# Substitutions in a minibinder against a UspA domain-containing protein

Target, a UspA domain-containing protein from Mesangiospermae: MKLIGVDNAASSTVDGGRKVLVGVKLDTRSRQLLTWALVKVAEPGDHVIALHVLDTITEGTSTLLSLVKTFNSVLAAYEGFCNLKQIDLKLKVCRGSSTKKVLVQEATSFGVETVILGTSATQHTIRSSVSVAKYCAKKLPKCVSVFAIDKNCKIAFSREASRAHCDQG

Starting binder: QSMSAAEKFRLLLRIAREMAAEENKKPGYSRLIVSGDEGDPNEFTYTRQRPPRPLTEAEKAQNAALLNQ

The two are predicted to dock like this:
Amino acid sequence: MKLIGVDNAASSTVDGGRKVLVGVKLDTRSRQLLTWALVKVAEPGDHVIALHVLDTITEGTSTLLSLVKTFNSVLAAYEGFCNLKQIDLKLKVCRGSSTKKVLVQEATSFGVETVILGTSATQHTIRSSVSVAKYCAKKLPKCVSVFAIDKNCKIAFSREASRAHCDQG
Amino acid sequence: QSMSAAEKFRLLLRIAREMAAEENKKPGYSRLIVSGDEGDPNEFTYTRQRPPRPLTEAEKAQNAALLNQ
Repeated sequence: MKLIGVDNAASSTVDGGRKVLVGVKLDTRSRQLLTWALVKVAEPGDHVIALHVLDTITEGTSTLLSLVKTFNSVLAAYEGFCNLKQIDLKLKVCRGSSTKKVLVQEATSFGVETVILGTSATQHTIRSSVSVAKYCAKKLPKCVSVFAIDKNCKIAFSREASRAHCDQG
Repeated sequence: QSMSAAEKFRLLLRIAREMAAEENKKPGYSRLIVSGDEGDPNEFTYTRQRPPRPLTEAEKAQNAALLNQ
């Protein structure tokens, strides 16, 4: 029977699914951004990677347990939605001091079709958050869409792909 | 005395694995999977997924019967 395991992508991996990278931080904004990406961008069969870049030079040892609890809480919050919409959600944690370089490296390594980033609520980090998206758009192939989304879920920056996605039809 | 950046990241991965092991002891069908290499502690991945095997037809029928209760 070819229908075995249908409720969770029953066949092997969905190789035709699109890949979406979401840059996340450990705060309330990360939930808002990830919700936006999963609801507005991801489609059934897609693979979403929530990427967190962590500089362990600056992290105190006492915060590590709370970081893991936060990571687990994020995954638990979206498990039901992702199962229902047939989205594969993974959280990836990378050690690094340059968020923009790690983002480009990971987007390239996974062959993502879309990169989604948040903006900051502070006045200087608004410009910084958009500058990270501009850096990604400059470094990534033009077939990769890049978005920066503000705290009101509005697009603050975009460079949309110059060609149609294979799976979008 | 103080831990290096790499040692802190290795500890983070170890904590993540221990918490996944405890979570996976709980009843349920989804698993918390942590993929990483403590020997090269620069990245790791979390996901929650159903067990890798597909459900049998008997298991699907049992689930359907429970939903109708």

All structures and binding effects were computed rather than measured.

## The first helix and the pairing strand

The first mutant was A5V+L32S+Y46N+R48Q. Binder A5 had touched target T56 and I57, L32 had grazed the surface, Y46 had lain against target V68, F71, L75 and L91, and R48 had formed a salt bridge with target E79. When introduced into this binder, these substitutions severely impaired predicted binding. No reliable complex emerged, perhaps because both hydrophobic packing and a charge pair were removed. The starting binder remained the working design.

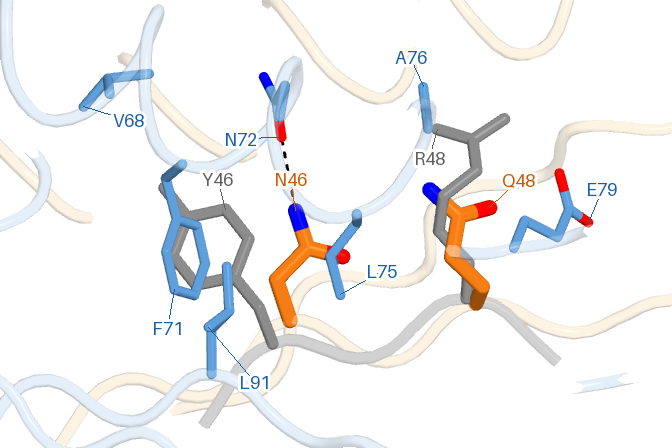
Y46N+R48Q near target F71, L75 and E79, with old side chains gray, new ones orange and target residues blue. Dashes in these pictures mark polar contacts in a single prediction; the description keeps to bonds found in a majority of the models.

In P41G+T45S+R50Y+P51A, the P41 backbone had hydrogen-bonded to target R95 and T45 had touched target K90, while R50 and P51 had no lasting partners. Predicted binding went down sharply. Y50 reached target E79 and N83, and S45 kept its contact, but G41 lost the hydrogen bond. Replacing the prolines may have loosened the binder's loops.

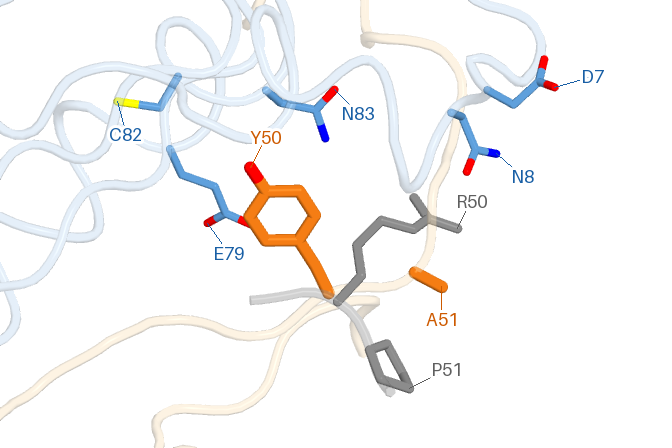
R50Y+P51A near target E79, C82 and N83.

K8L+L12M replaced a lysine hydrogen-bonded to the backbone of target T56 and E59, and a leucine resting on target L64, L67 and V68. Modelled binding was impaired. L8 touched target L64 and M12 added target L54, but binder I15 lost target L64. The missing hydrogen bonds or the shifted packing could have been responsible.

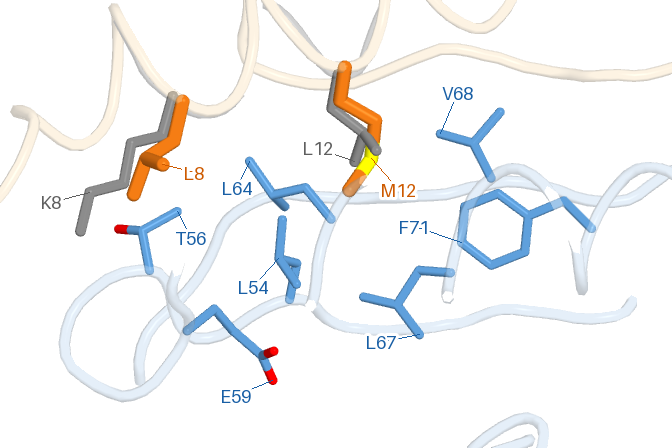
K8L+L12M near target T56, E59, L64 and V68.

A5Y+L12E+A16W+E57D altered A5 beside target T56, L12 and A16 against target V68, and the non-contacting E57. The binder was predicted to grip the target far worse and could not be placed reliably. A charge within the hydrophobic face and bulky rings in place of alanines were plausible causes.

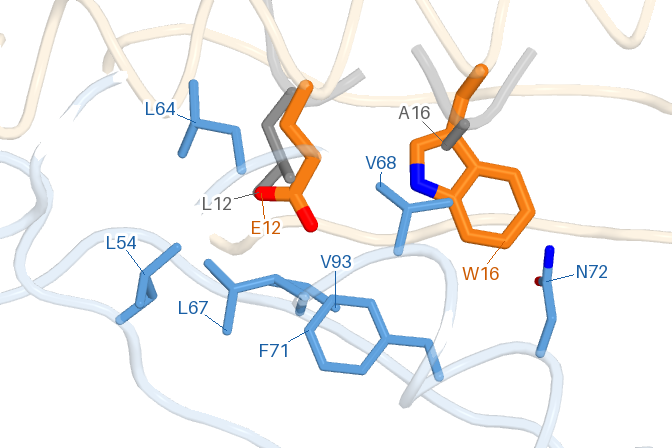
L12E+A16W laid onto the earlier pose, near target L64, V68 and F71.

K8H+Q49R changed the lysine bonded to the target backbone and a glutamine without a stable partner. Introducing the pair greatly impaired computed binding. H8 only brushed the target, R49 lay near target K90, and binder L12 lost target V68. Lost hydrogen bonds and repulsion between positive charges may both have contributed.

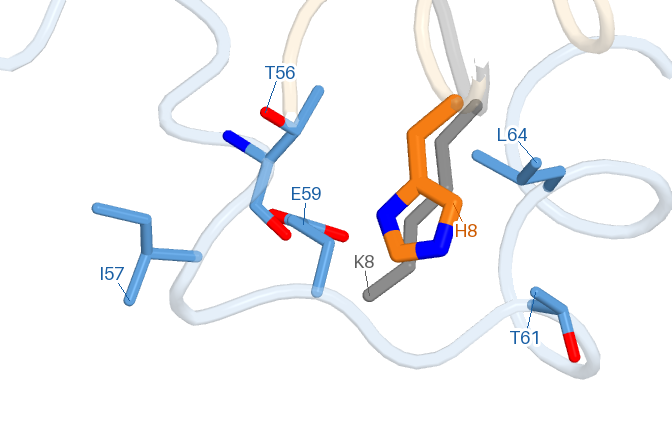
K8H near target T56, E59 and L64.

K8Q+F9N+F44L+Y46T replaced the same lysine along with F9, which had touched target L54, T56 and V93 to R95, and F44 and Y46, whose backbones had paired with target V93 and L91. Predicted binding fell steeply. No dependable complex was obtained, suggesting that the aromatic side chains together supplied important packing.

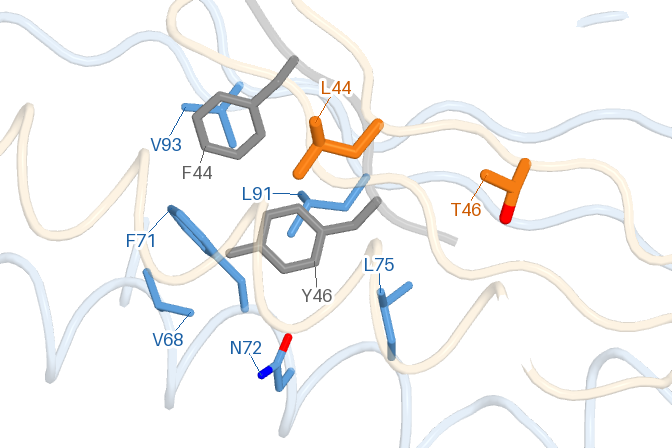
F44L+Y46T laid onto the earlier pose, near target F71, L91 and V93.

## The helical face and flanking loops

In A6M+A16G, A6 had skimmed target T56 and R95, and A16 had rested on target V68. Binding was predicted to be impaired. M6 settled against target R95, but G16 scarcely reached target V68, and binder Y46 lost packing with target L75 and L91. Glycine may have destabilized the helix.

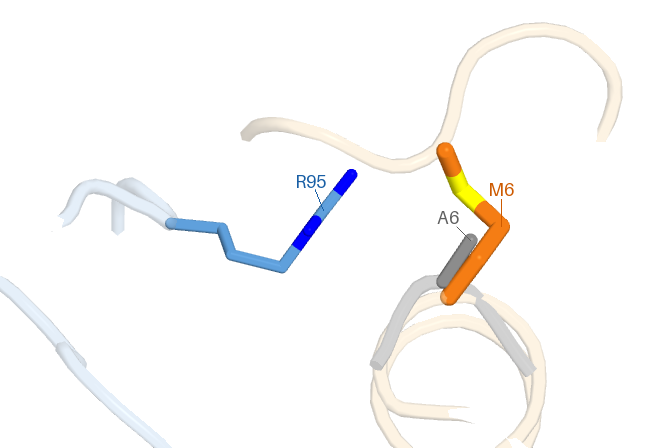
A6M beside target R95.

L11Q+K60R changed a leucine touching target L64 and a lysine with no persistent contact. The modelled grip was about the same, and the pair was not carried forward. Q11 still touched target L64 and R60 remained free, suggesting that position 11 was exposed enough to accept a polar group.

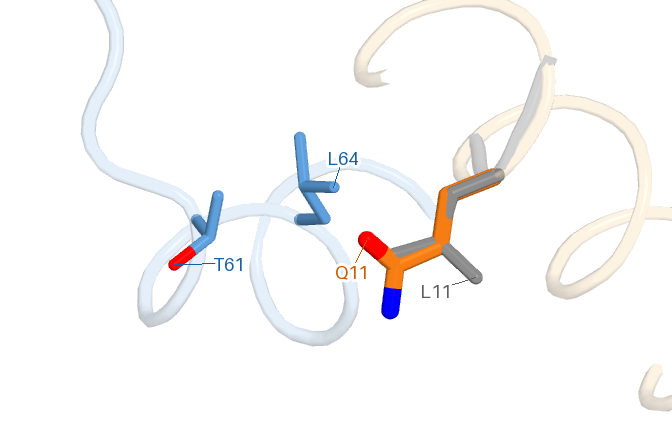
L11Q near target T61 and L64.

F9I+I15S+A16F+L32V altered F9 on the target's strand, I15 against target L64, L65 and V68, A16 against target V68, and the peripheral L32. Together, they strongly impaired predicted binding. F16 reached target F71 and L91, but I9 kept only target L54 and R95, and S15 only target V68. The packing lost probably outweighed that gained.

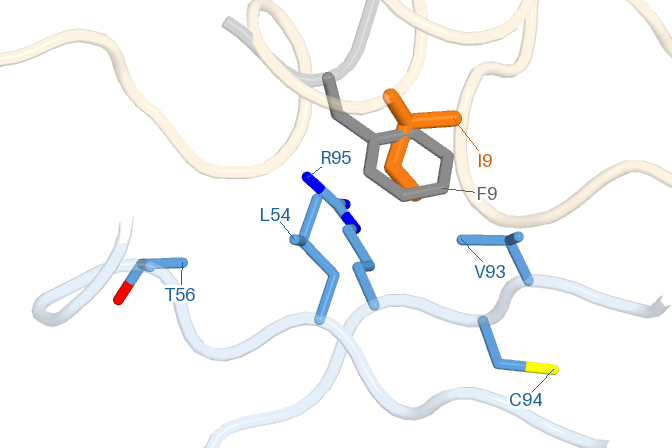
F9I near target L54, V93 and R95.

L32V+N42L+R48I+R50Q replaced N42, hydrogen-bonded to target R95, and R48, paired with target E79, plus the largely unengaged L32 and R50. Computed binding dropped sharply. The binder's placement was uncertain, but leucine and isoleucine cannot make those polar side-chain interactions, which may explain the decline.

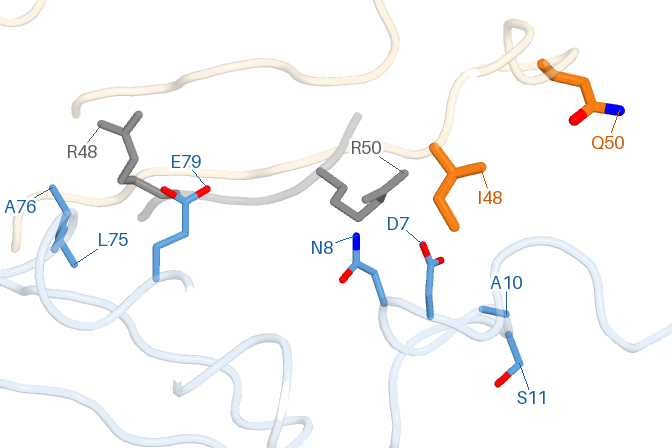
R48I+R50Q laid onto the earlier pose, near target L75, A76 and E79.

In L12F+K60L, L12 had sat on target L64, L67 and V68, while K60 had been free. Predicted binding was impaired. F12 additionally reached target L54, F71 and V93, and L60 grazed target L84, but binder I15 lost target L64. As with methionine, a larger residue at position 12 may have unseated the helix.

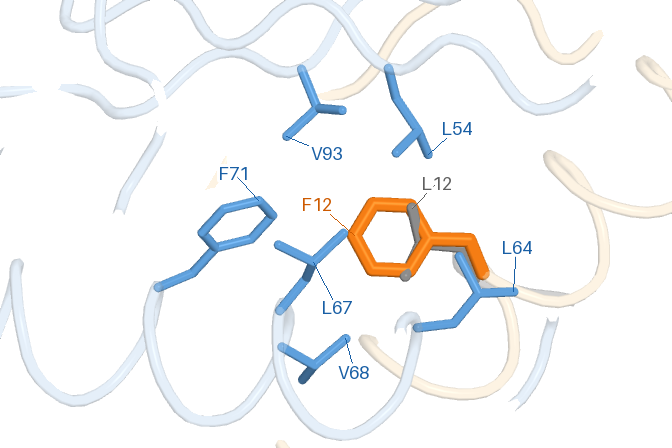
L12F near target L54, L64, F71 and V93.

K8L+R50F removed the lysine bonded to target T56 and E59 and an unpartnered arginine. The binder was expected to grip about as well, and the working design was unchanged. L8 touched target I57, and F50 lay against target E79 and N83. Either the lysine's bonds were dispensable or the new packing offset their loss.

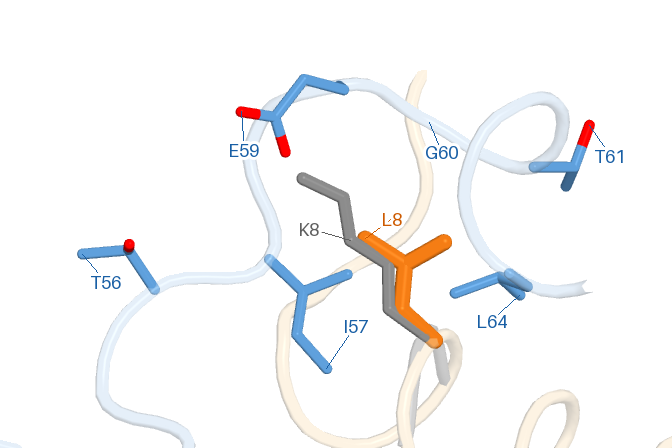
K8L near target T56, I57 and E59.

K8H+L12T+F44L+L55Y altered K8 by target T56, L12 on the target's helix, F44 on target V93, and L55, which had brushed target I4 and G5. This combination badly impaired modelled binding. L44 preserved strand pairing, but H8 lacked the hydrogen bonds, T12 kept only target L64, and Y55 found no partner. Threonine was probably too small and polar for that hydrophobic patch.

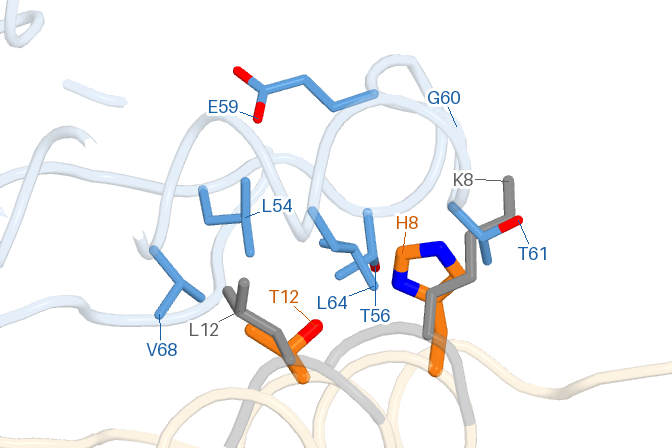
K8H+L12T near target T56, T61, L64 and V68.

N42E+F44E changed residues whose backbones had paired with target R95 and V93. Predicted binding went down greatly, and no credible complex formed. Despite the positive charge of target R95, a glutamate facing hydrophobic target V93 may have disrupted the pairing.

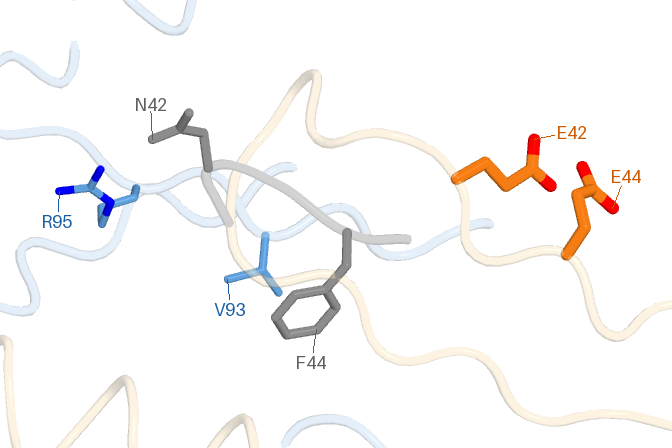
N42E+F44E laid onto the earlier pose, near target V93 and R95.

In I15T+A16Y+R50P+K60E, I15 and A16 had met the target's helix around V68, while R50 and K60 had no regular partners. Computed binding was impaired. Y16 stayed on target V68 and P50 touched target N83, but binder T15 and L11 lost target L64, and binder L12 lost target V68. The helices apparently fitted less closely.

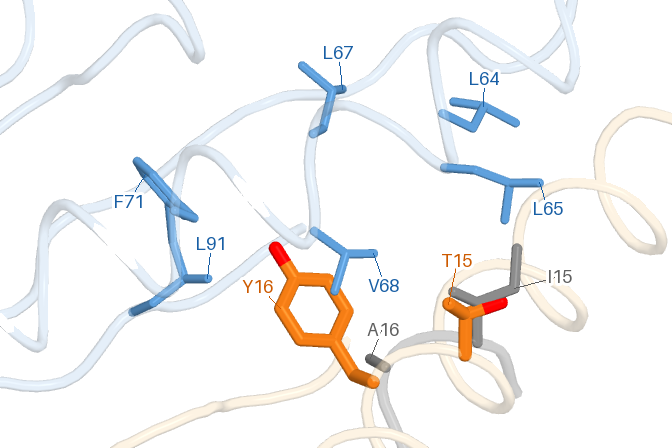
I15T+A16Y near target L64, L65 and V68.

## The binder's sheet and its surroundings

K8W+L32D+Y46F+T47R changed K8 by target T56 and E59, the peripheral L32, Y46 against target F71 and L75, and T47, hydrogen-bonded to the backbone of target L89. The predicted grip was far worse. W8 spread toward target L54 and L67, F46 kept the strand pairing, and D32 made no lasting contact. R47 lay against target K90, so repulsion may have compounded the lost hydrogen bonds.

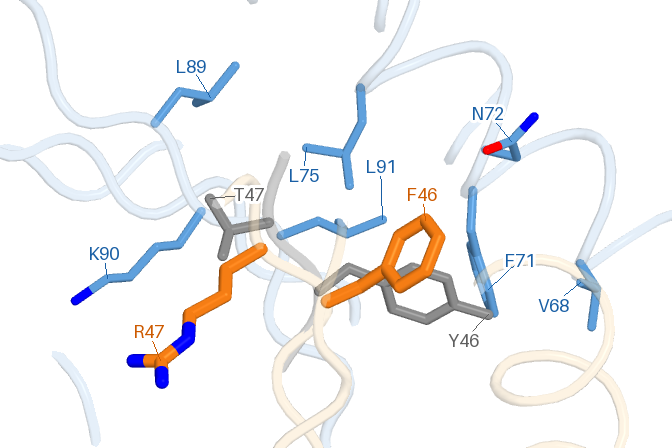
Y46F+T47R near target F71, L89, K90 and L91.

In L32D+L66V, L32 had lightly touched target N72 and L75, and L66 had no stable contact. When introduced into the binder, the pair improved predicted binding, and this mutant became the working design. D32 grazed target N72 and V66 grazed target M1, while binder T45 gained target K92 and binder L12 lost target V68. These small shifts did not explain the gain.

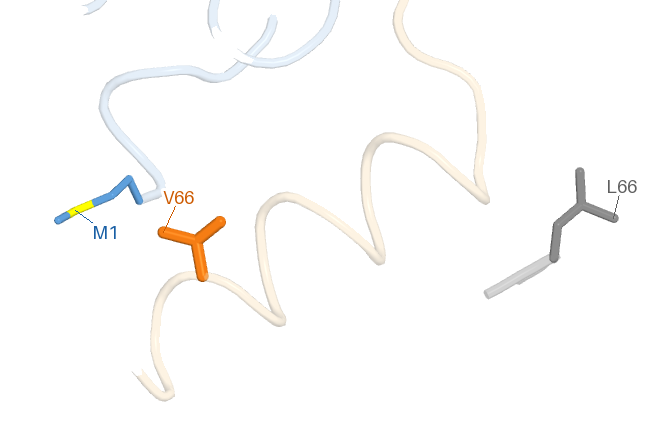
L66V near target M1, with the old binder laid onto the new pose.

T45I+Y46L+T47E+L55H was added to that design, in which T45 had touched target K92, Y46 had lain on target F71 and L75, T47 had bonded to target L89, and L55 had skimmed target G5. Predicted binding went up, and the substitutions were kept. I45 spanned target K90 and K92, and L46 met target F71 and L91 with backbone pairing intact. E47 lay against target K90, though near the like-charged target D88, and H55 was free. Binder L12 regained target L67 and V68, while binder K8 lost target T56. Isoleucine's preference for strands and an acid beside a target lysine may have helped, but no substitution was tested alone.

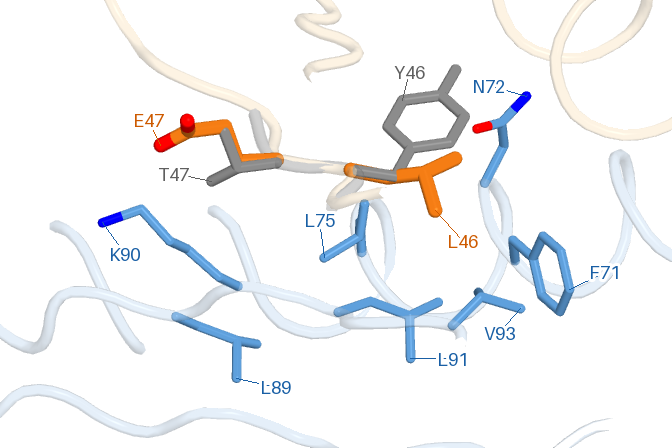
Y46L+T47E near target F71, K90 and L91.

## What the target wants from a binder

The best design by prediction carried L32D+T45I+Y46L+T47E+L55H+L66V: QSMSAAEKFRLLLRIAREMAAEENKKPGYSRDIVSGDEGDPNEFILERQRPPRPHTEAEKAQNAAVLNQ

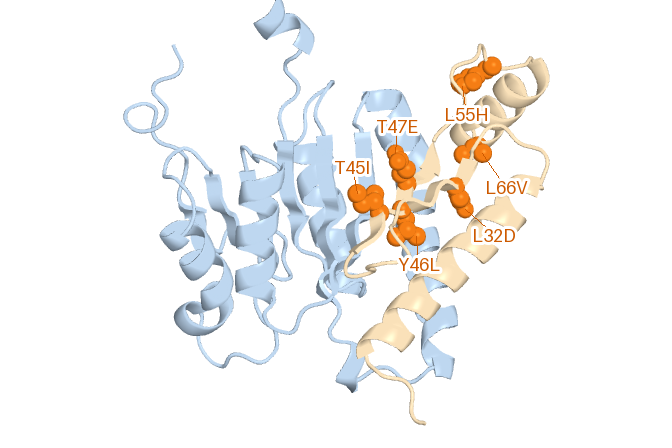
The whole final complex, with the target pale blue, the binder pale orange and side chains that differ from the start as orange spheres.

The predictions favored a hydrophobic helix face over target L54, L64, L65, L67 and V68. On the binder, this meant an aromatic F9, medium-sized aliphatic L12 and I15, a small A16, and M19, which was never varied. Position 11 tolerated glutamine. K8 bonded to the target backbone and was replaced without predicted loss only in K8L+R50F.

They also favored a binder strand paired with target L91 to R95, carrying a polar N42, hydrophobic residues at 44 to 46, an acid at 47 beside target K90, and R48 opposite target E79. Position 46 did not need to be aromatic. Aspartate at 32 and valine at 66 were favored together, for unclear reasons.

The predictions disfavored mutants with polar residues at the core hydrophobic positions, larger residues at 12 or 16, glycine at 16 or 41, or arginine near target K90. Because every mutant combined substitutions, each of these preferences remains an inference.